# Side-chain replacements in a nanobody against a GntR-type protein

The target, an HTH gntR-type domain-containing protein: MVTLDPKDGRPLYLQIVDEVRRALVVGSLRPEDPLPSVRELAAQLVVNPRTVSQAYGELERQGVVYVRRGQGTFVSADAQPDRKERRALAREVARRALREAWRNGVGMEELVKSIREVAQEEGEPSGDAAGQGEKE

The starting nanobody: EVQLVESGGGLVQPGGSLRLSCAASGFIFFFFTMHWVRQAPGKGLEWIGRIRLTGTADYAPSLKSLVTISRDNSKNTLYLQMNSLRAEDTATYYCVREMGEYYVKGMDHWGQGTTVTVSS

Modelled complex:
């Protein structure tokens, strides 16, 4: 079950929008893929179905998804982000991290050092052999 | 917190069948490609196959006729069906989440594994 973060400071429906966009950036969702129904996703996230409906409406307004009558909601054919969009999302994450760090008296150099240390401690995955197998 | 918990392992006789399960939590399971990987005692990791959110699966060529990967998105559960088991299928089996197709190192979370022993 995905846990939305109430401490994020953004409305829950925007956090859902970001999760969908993140999945597109990394390629786990692709053009024409189905999204779960409003009810299914609301159950998974333990949120009001209206929150999910609001998120899907915003995604549709952004052109990220569209509705197929009687079949549900799907990723738009031209919603696939390119490398520039991935970089823009990374910069947005970095901006939020910097603002939080500055709010707590942490400078840029210390933050970057800490990020590297935490990333090493959490053991980022290494999957060269498995990755090669799946590309076939 | 992403968690993947495998189950269903145990002792089986040669020629038998077994279904492994992986319960997923802490992420939107529907959005992710999932993998099965195994490691026989004293050997390296062997990729078994993957399944996309749509139900489309790809398998290691040597295992294609022996295994079936499926998923139940409503239960956040990944499955591995294994048939005609042999002693060489003795291994620890891992459920693995792929971060996404655009990442060079795409497998970011692993379960603890479930052990299958094929012996008379």

The site combines helical residues of the target, including Glu19, Ala23 and Val26, with a loop running from Ser28 to Pro36. The nanobody's CDR1 lays Ile28, Phe30, Phe31 and Phe32 across this surface. CDR2 meets the target's Arg30, Asp33 and Pro34, while CDR3 reaches its Val26 and Arg30. Numbering is sequential along each chain and follows no antibody scheme.

All structures and outcomes here are predicted by a model, and none is measured. Each mutant is made from and compared with the reference, the best design so far, which at first is the starting nanobody.

1. What does one extra carbon do in CDR3, with V104I? Computed binding stays about level, and the reference stands. Val104 has no steady partner, whereas isoleucine rests against the target's Pro125. Elsewhere, the binder's Phe31 loses touch with the target's Pro36, so the gain and the loss may cancel.

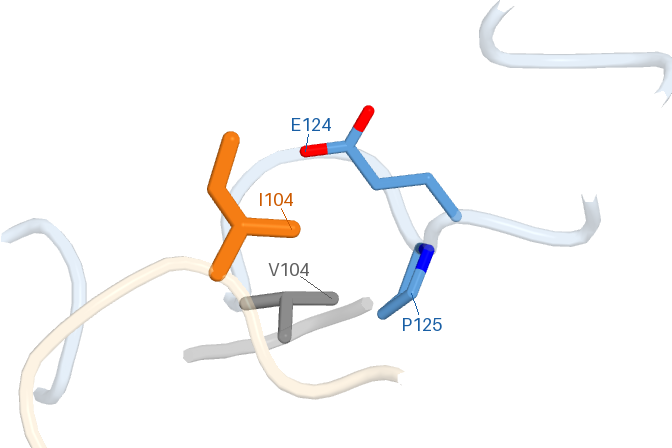
V104I near target Glu124 and Pro125, with the old binder overlaid on the new pose, the old side chain gray, the new one orange and target residues blue. Throughout, dashed lines are the polar contacts of just the one model drawn; only those that persist from model to model count as bonds in the text.

2. How does an aromatic ring fare in CDR3, with M99Y? Computed binding goes down. Methionine lies against the target's Val26, and with tyrosine the nanobody cannot be placed reliably. A flexible chain may fit beside this helix in a way that a rigid ring cannot. Met99 stays.

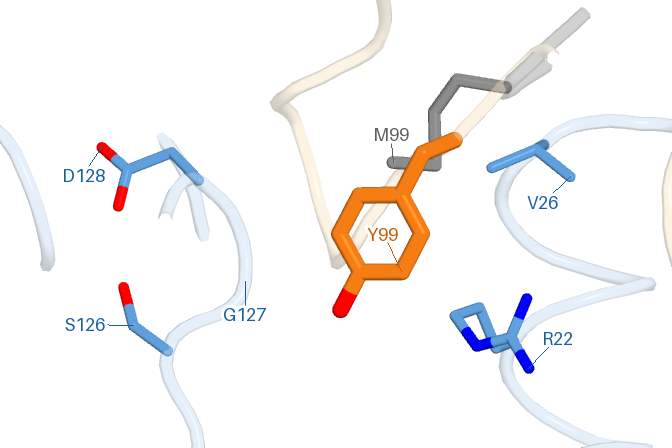
M99Y with target Arg22, Val26, Ser126, Gly127 and Asp128.

3. What if F31D puts a charge into CDR1? The replacement lowers computed binding and is dropped. Phe31 covers a nonpolar patch formed by the target's Val20, Ala23, Leu29 and Pro36, and the mutant has no dependable pose. Aspartate is probably too short to cover that patch, and burying a carboxylate among hydrocarbon side chains is costly.

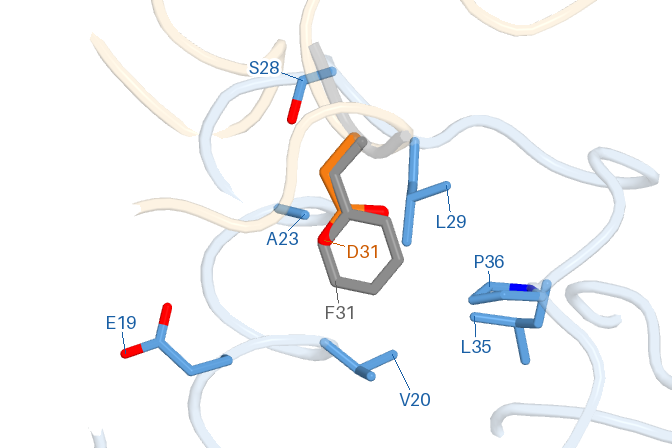
F31D, overlaid on the earlier pose, among target residues including Val20, Ala23, Leu29 and Pro36.

4. Suppose one CDR1 ring is removed and another enlarged, in F27V/F32W: what follows? Computed binding goes up sharply, and this mutant becomes the reference. Phe32 touches only the target's Ser28, but tryptophan also lies along Glu19, Arg22, Ala23 and Val26 and hydrogen-bonds to Glu19. Where Phe27 grazes the target's N-terminus, Val27 makes a backbone hydrogen bond with its Thr3.

The pose shifts too. The binder's Ile28 gains the target's Leu4 and Ile16 and a backbone hydrogen bond to Glu19, while the salt bridge from binder Glu101 to target Arg30 is among the contacts lost. The broad indole is a plausible source of the gain, but this mutant cannot separate the two replacements.

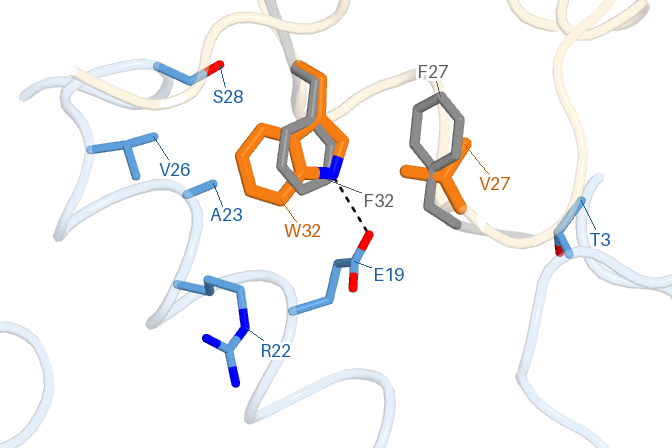
F27V/F32W, with the old binder overlaid on the new pose, beside target Thr3, Glu19, Arg22, Ala23, Val26 and Ser28.

5. What comes of W32R/Y59T, which alters both CDR1 and CDR2? Computed binding falls steeply, and neither replacement is kept. No convincing complex emerges. Tyr59 has no steady contact to lose, so suspicion falls on the removal of Trp32, though it is not tested alone. Arginine could in principle pair with the target's Glu19, but it would bring a positive charge near Arg22 and cover Ala23 and Val26 poorly.

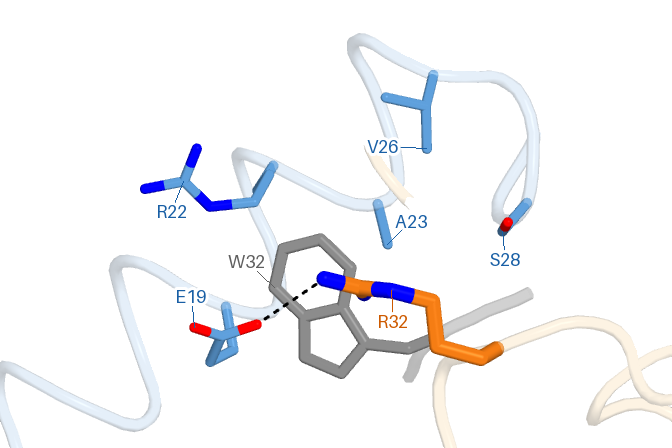
W32R facing target Glu19, Arg22, Ala23, Val26 and Ser28.

6. How does CDR1 take a proline and a tyrosine, in V27P/W32Y? There is a large drop in computed binding, so the reference holds. The mutant's placement is uncertain, which leaves only the old contacts to reason from. Val27 bonds through its backbone to the target's Thr3, and proline restricts the backbone and lacks an amide hydrogen. Tyrosine offers the target helix less surface than tryptophan. Either could contribute.

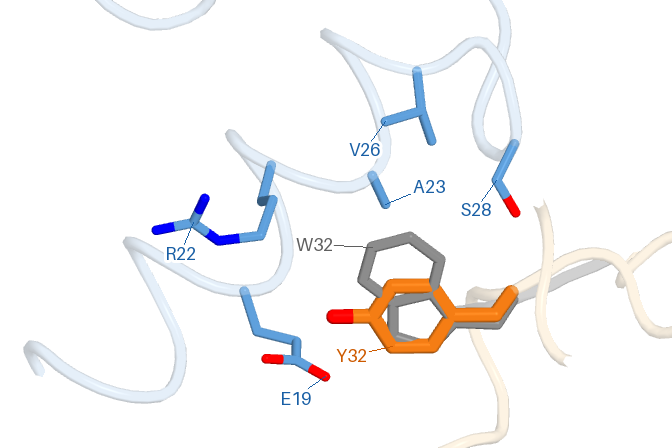
W32Y, overlaid on the earlier pose, with target Glu19, Arg22, Ala23, Val26 and Ser28.

7. And what does W32Y do by itself? Computed binding goes down, though less severely, and Trp32 stays. Tyrosine keeps the hydrogen bond to the target's Glu19 and still meets Ala23, Val26 and Ser28, but it no longer packs against Glu19 or Arg22. The pose shifts, and the binder's Ile28 and Phe31 each lose a backbone hydrogen bond. Tryptophan's breadth therefore seems to matter, and the comparison suggests that proline adds its own harm in mutant 6.

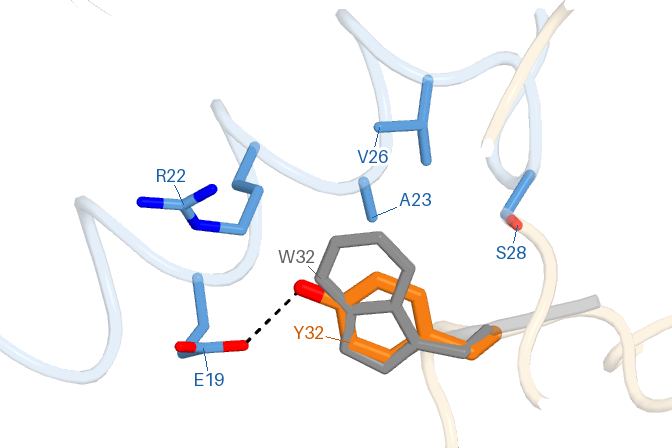
W32Y beside target Glu19, Arg22, Ala23, Val26 and Ser28.

8. What happens when G26V adds a side chain at the start of CDR1? Computed binding declines, and glycine is retained. Gly26 makes a backbone hydrogen bond with the target's Val2, which the new valine merely brushes. The binder's Val27 gains contact with target Glu19, but Ile28 loses its bond to that residue and its contact with target Leu4. Glycine may allow a backbone shape that a branched residue resists.

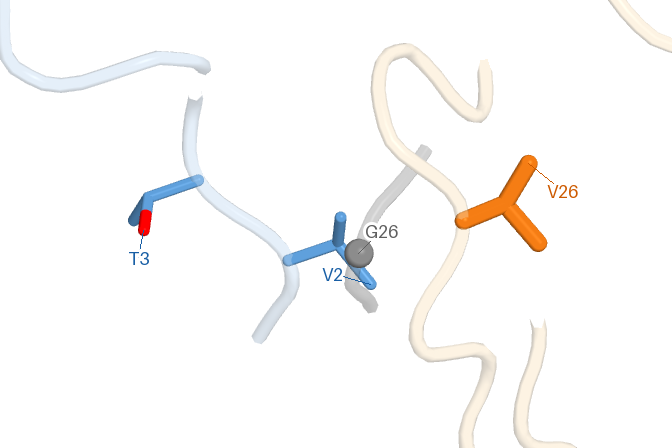
G26V next to target Val2 and Thr3.

9. Where does a small polar residue in CDR1, I28S, leave the design? Computed binding goes far down, and the mutant is set aside. Ile28 nestles among the target's Leu4, Ile16, Glu19 and Leu45, with its backbone bonded to Glu19. With serine, the model finds no trustworthy arrangement. Serine has the same backbone groups, so the missing hydrophobic bulk is the likely cause.

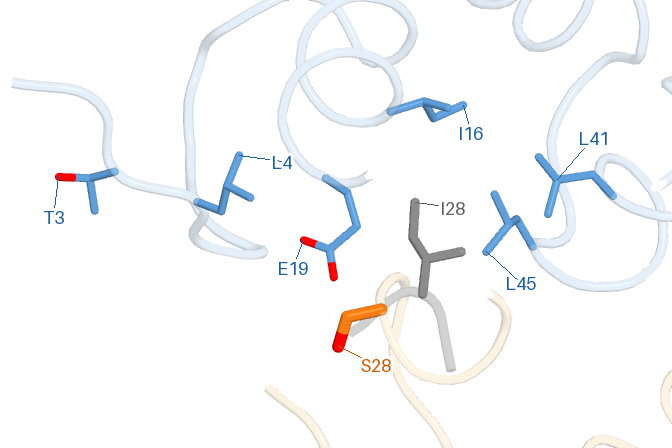
I28S among target Thr3, Leu4, Ile16, Glu19, Leu41 and Leu45.

10. What is the effect of trading a CDR1 ring for an aliphatic chain, with F30L? It brings computed binding down, leaving the reference unchanged. Phe30 rests on the target's Leu35 and Pro36, while leucine keeps Pro36 and exchanges Leu35 for Gln44. A hydrogen bond from the binder's Thr33 to the target's Ser28 also disappears. These modest changes do not establish a cause.

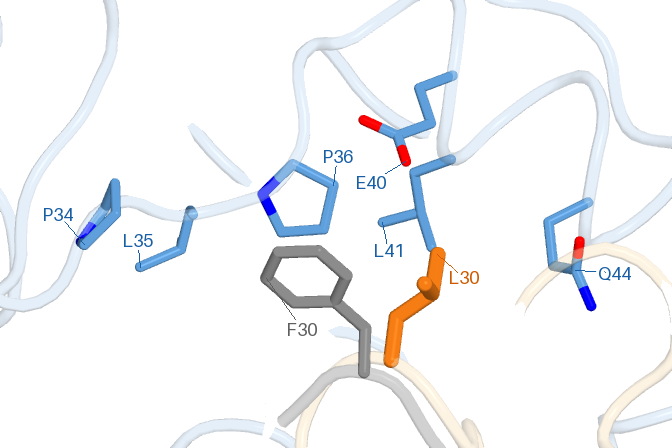
F30L with target Pro34, Leu35, Pro36, Glu40, Leu41 and Gln44.

11. What about a still smaller residue there, F30V? Computed binding goes up, and Val30 is carried into the new reference. Valine touches just the target's Pro36, and the same Thr33 hydrogen bond is lost as with leucine. Neither contacts nor size explain why valine ranks above phenylalanine and leucine below it. Branching close to the backbone may suit the loop, but that is conjecture.

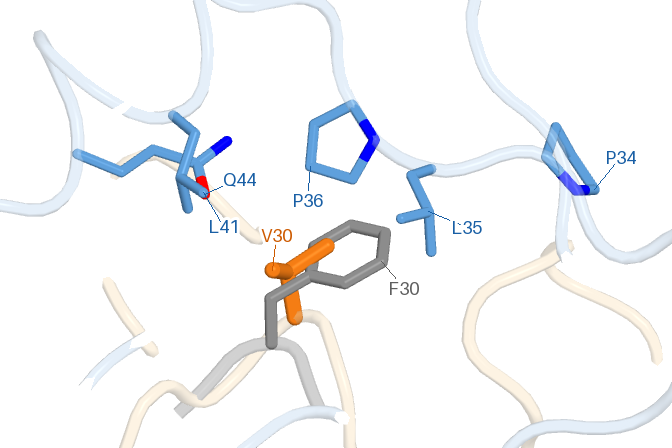
F30V with target Pro34, Leu35, Pro36, Leu41 and Gln44.

12. Does it matter which positive residue CDR2 carries, as in R52K? It does, with computed binding going down, so arginine stays. Both residues form a salt bridge with the target's Asp33. Arginine also hydrogen-bonds to the backbone of target Ser28 and lies against Arg30, despite their like charges. Lysine does neither, which suggests that the flat guanidinium group supplies more than charge.

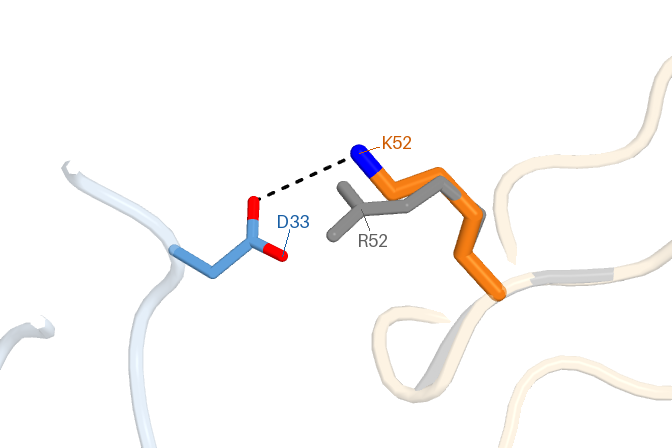
R52K and target Asp33, with the old binder overlaid on the new pose.

13. How does W32Y behave now that Val30 is in place? Computed binding again goes down, and tryptophan is kept. Tyrosine preserves the hydrogen bond to the target's Glu19 but loses Arg22. As the pose shifts, the binder's Phe31 gains target Leu41 while giving up Leu29 and its backbone bond to Ser28. The preference for the larger ring holds in both backgrounds.

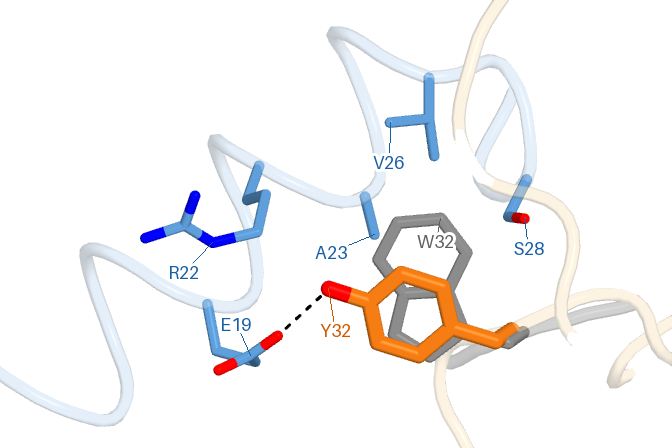
W32Y against target Glu19, Arg22, Ala23, Val26 and Ser28.

14. What do two more aromatic rings in CDR1, V30F/T33Y, produce? Computed binding drops a long way, and both are discarded. In the reference, Val30 touches the target's Pro36 and Thr33 makes a backbone bond to its Ser28. The mutant cannot be positioned with confidence. It differs from mutant 4, which has a defined pose, only by Tyr33, so a bulky ring there probably crowds the target loop or distorts CDR1.

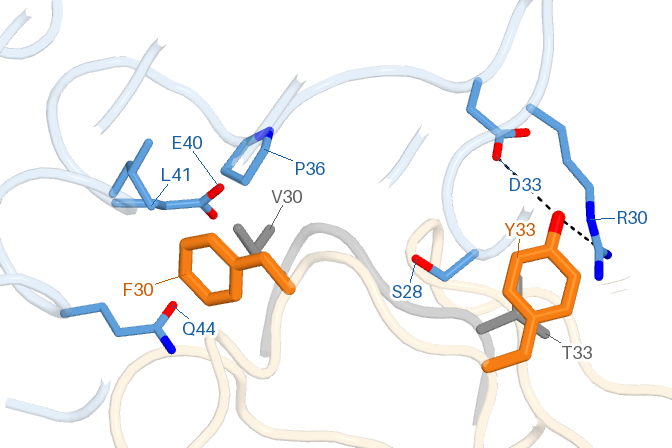
V30F/T33Y near target residues including Ser28, Arg30, Asp33 and Pro36.

15. How does a short acidic side chain compare with the indole, in W32D? Computed binding goes down heavily, and the reference remains. The contacts of Trp32 along the target helix give way to no reliable pose at all. Aspartate is unlikely to span the target's Ala23 and Val26, and it would set a negative charge near Glu19, where tryptophan offers a hydrogen-bond donor.

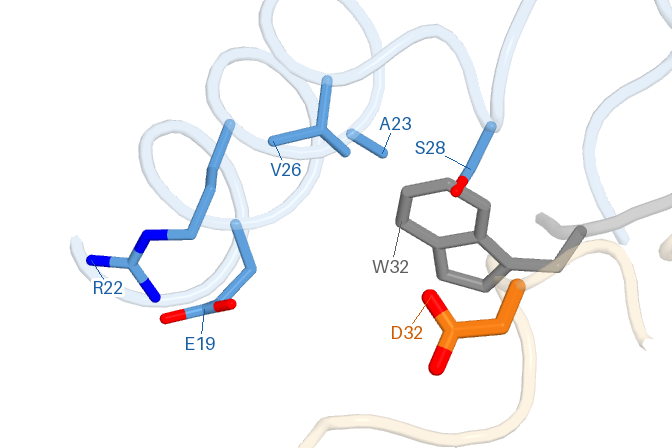
W32D opposite target Glu19, Arg22, Ala23, Val26 and Ser28.

16. What if V27F returns this CDR1 position to its starting residue? Computed binding rises, making this mutant the reference. Valine and phenylalanine both only skim the target's Thr3 and Glu19 here, so the contacts offer no explanation. The ring may support the loop from within the nanobody. The result also points to Trp32 as the likelier source of the gain in mutant 4.

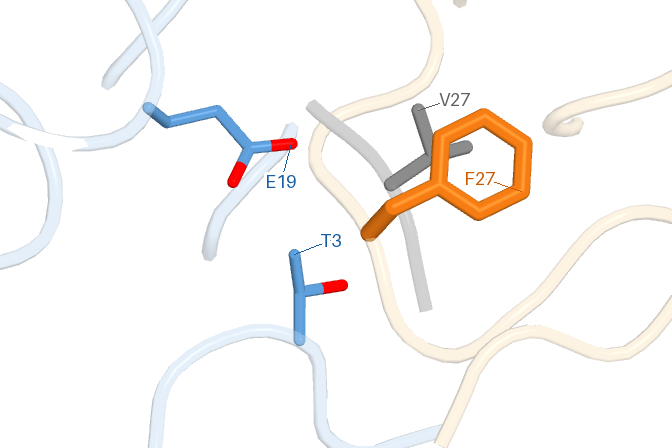
V27F beside target Thr3 and Glu19.

17. What does removing a CDR3 ring do, with Y103V? Computed binding is essentially unchanged, and the reference keeps its tyrosine. Tyr103 makes only glancing contact with the target's Gly123 and Pro125, and valine has no steady partner. There seems to be little at this position to lose.

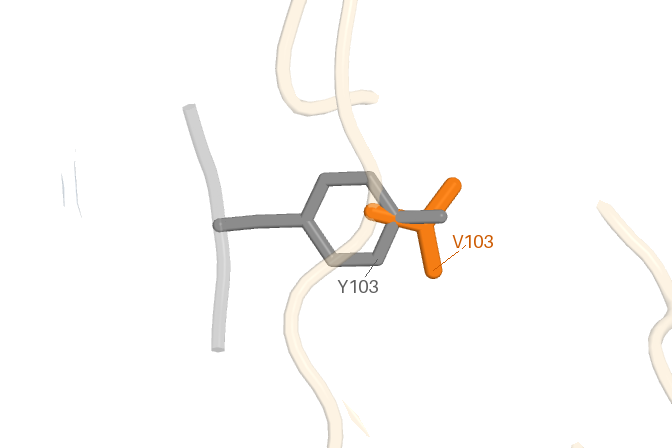
Y103V, with the old binder overlaid on the new pose and no target residue near enough to draw.

18. What results when R52Y/E98K removes a charge in CDR2 and reverses one in CDR3? Computed binding holds about steady, and the pair is not adopted. Tyr52 still lies against the target's Arg30, without the like-charge pairing, but forfeits the salt bridge to Asp33. Position 98 exchanges contact with target Ser28 for a salt bridge to Glu134. The pose shifts, bringing new contacts elsewhere but breaking the backbone bond from binder Phe31 to target Ser28. Gains may offset losses, though the separate effects are unknown.

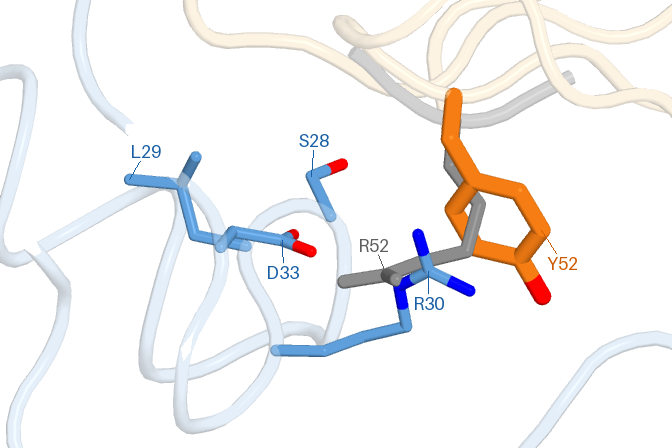
R52Y with target Ser28, Leu29, Arg30 and Asp33.

The best design overall is mutant 16. It differs from the start by F30V/F32W, and its computed binding is far higher, with an interface predicted at moderate confidence.

Its sequence: EVQLVESGGGLVQPGGSLRLSCAASGFIFVFWTMHWVRQAPGKGLEWIGRIRLTGTADYAPSLKSLVTISRDNSKNTLYLQMNSLRAEDTATYYCVREMGEYYVKGMDHWGQGTTVTVSS

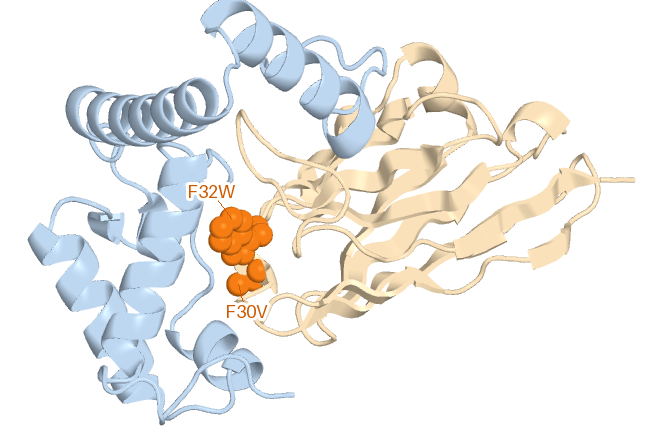
The whole final complex, with the target pale blue, the binder pale orange and the side chains that differ from the start as orange spheres.

So what does this target want from a binder? The predictions favor an interface carried by a largely hydrophobic CDR1. Ile28 fits among the target's Leu4, Ile16 and Leu45, and Phe31 covers its Val20, Leu29, Leu35 and Pro36. Position 32 does best with tryptophan, a broad ring that lies along the target helix and hydrogen-bonds to Glu19.

Around that core, the predictions favor glycine at binder position 26, phenylalanine at 27, valine at 30 and a small threonine at 33, beside the target's Ser28. Arginine is preferred to lysine at 52, opposite the target's Asp33, and methionine to tyrosine at 99. The replacements tried at 103 and 104 make little difference.

The choices to avoid are small polar or charged residues at binder positions 28, 31 and 32, tyrosine at 32 or 33, leucine at 30, valine at 26 and probably proline at 27.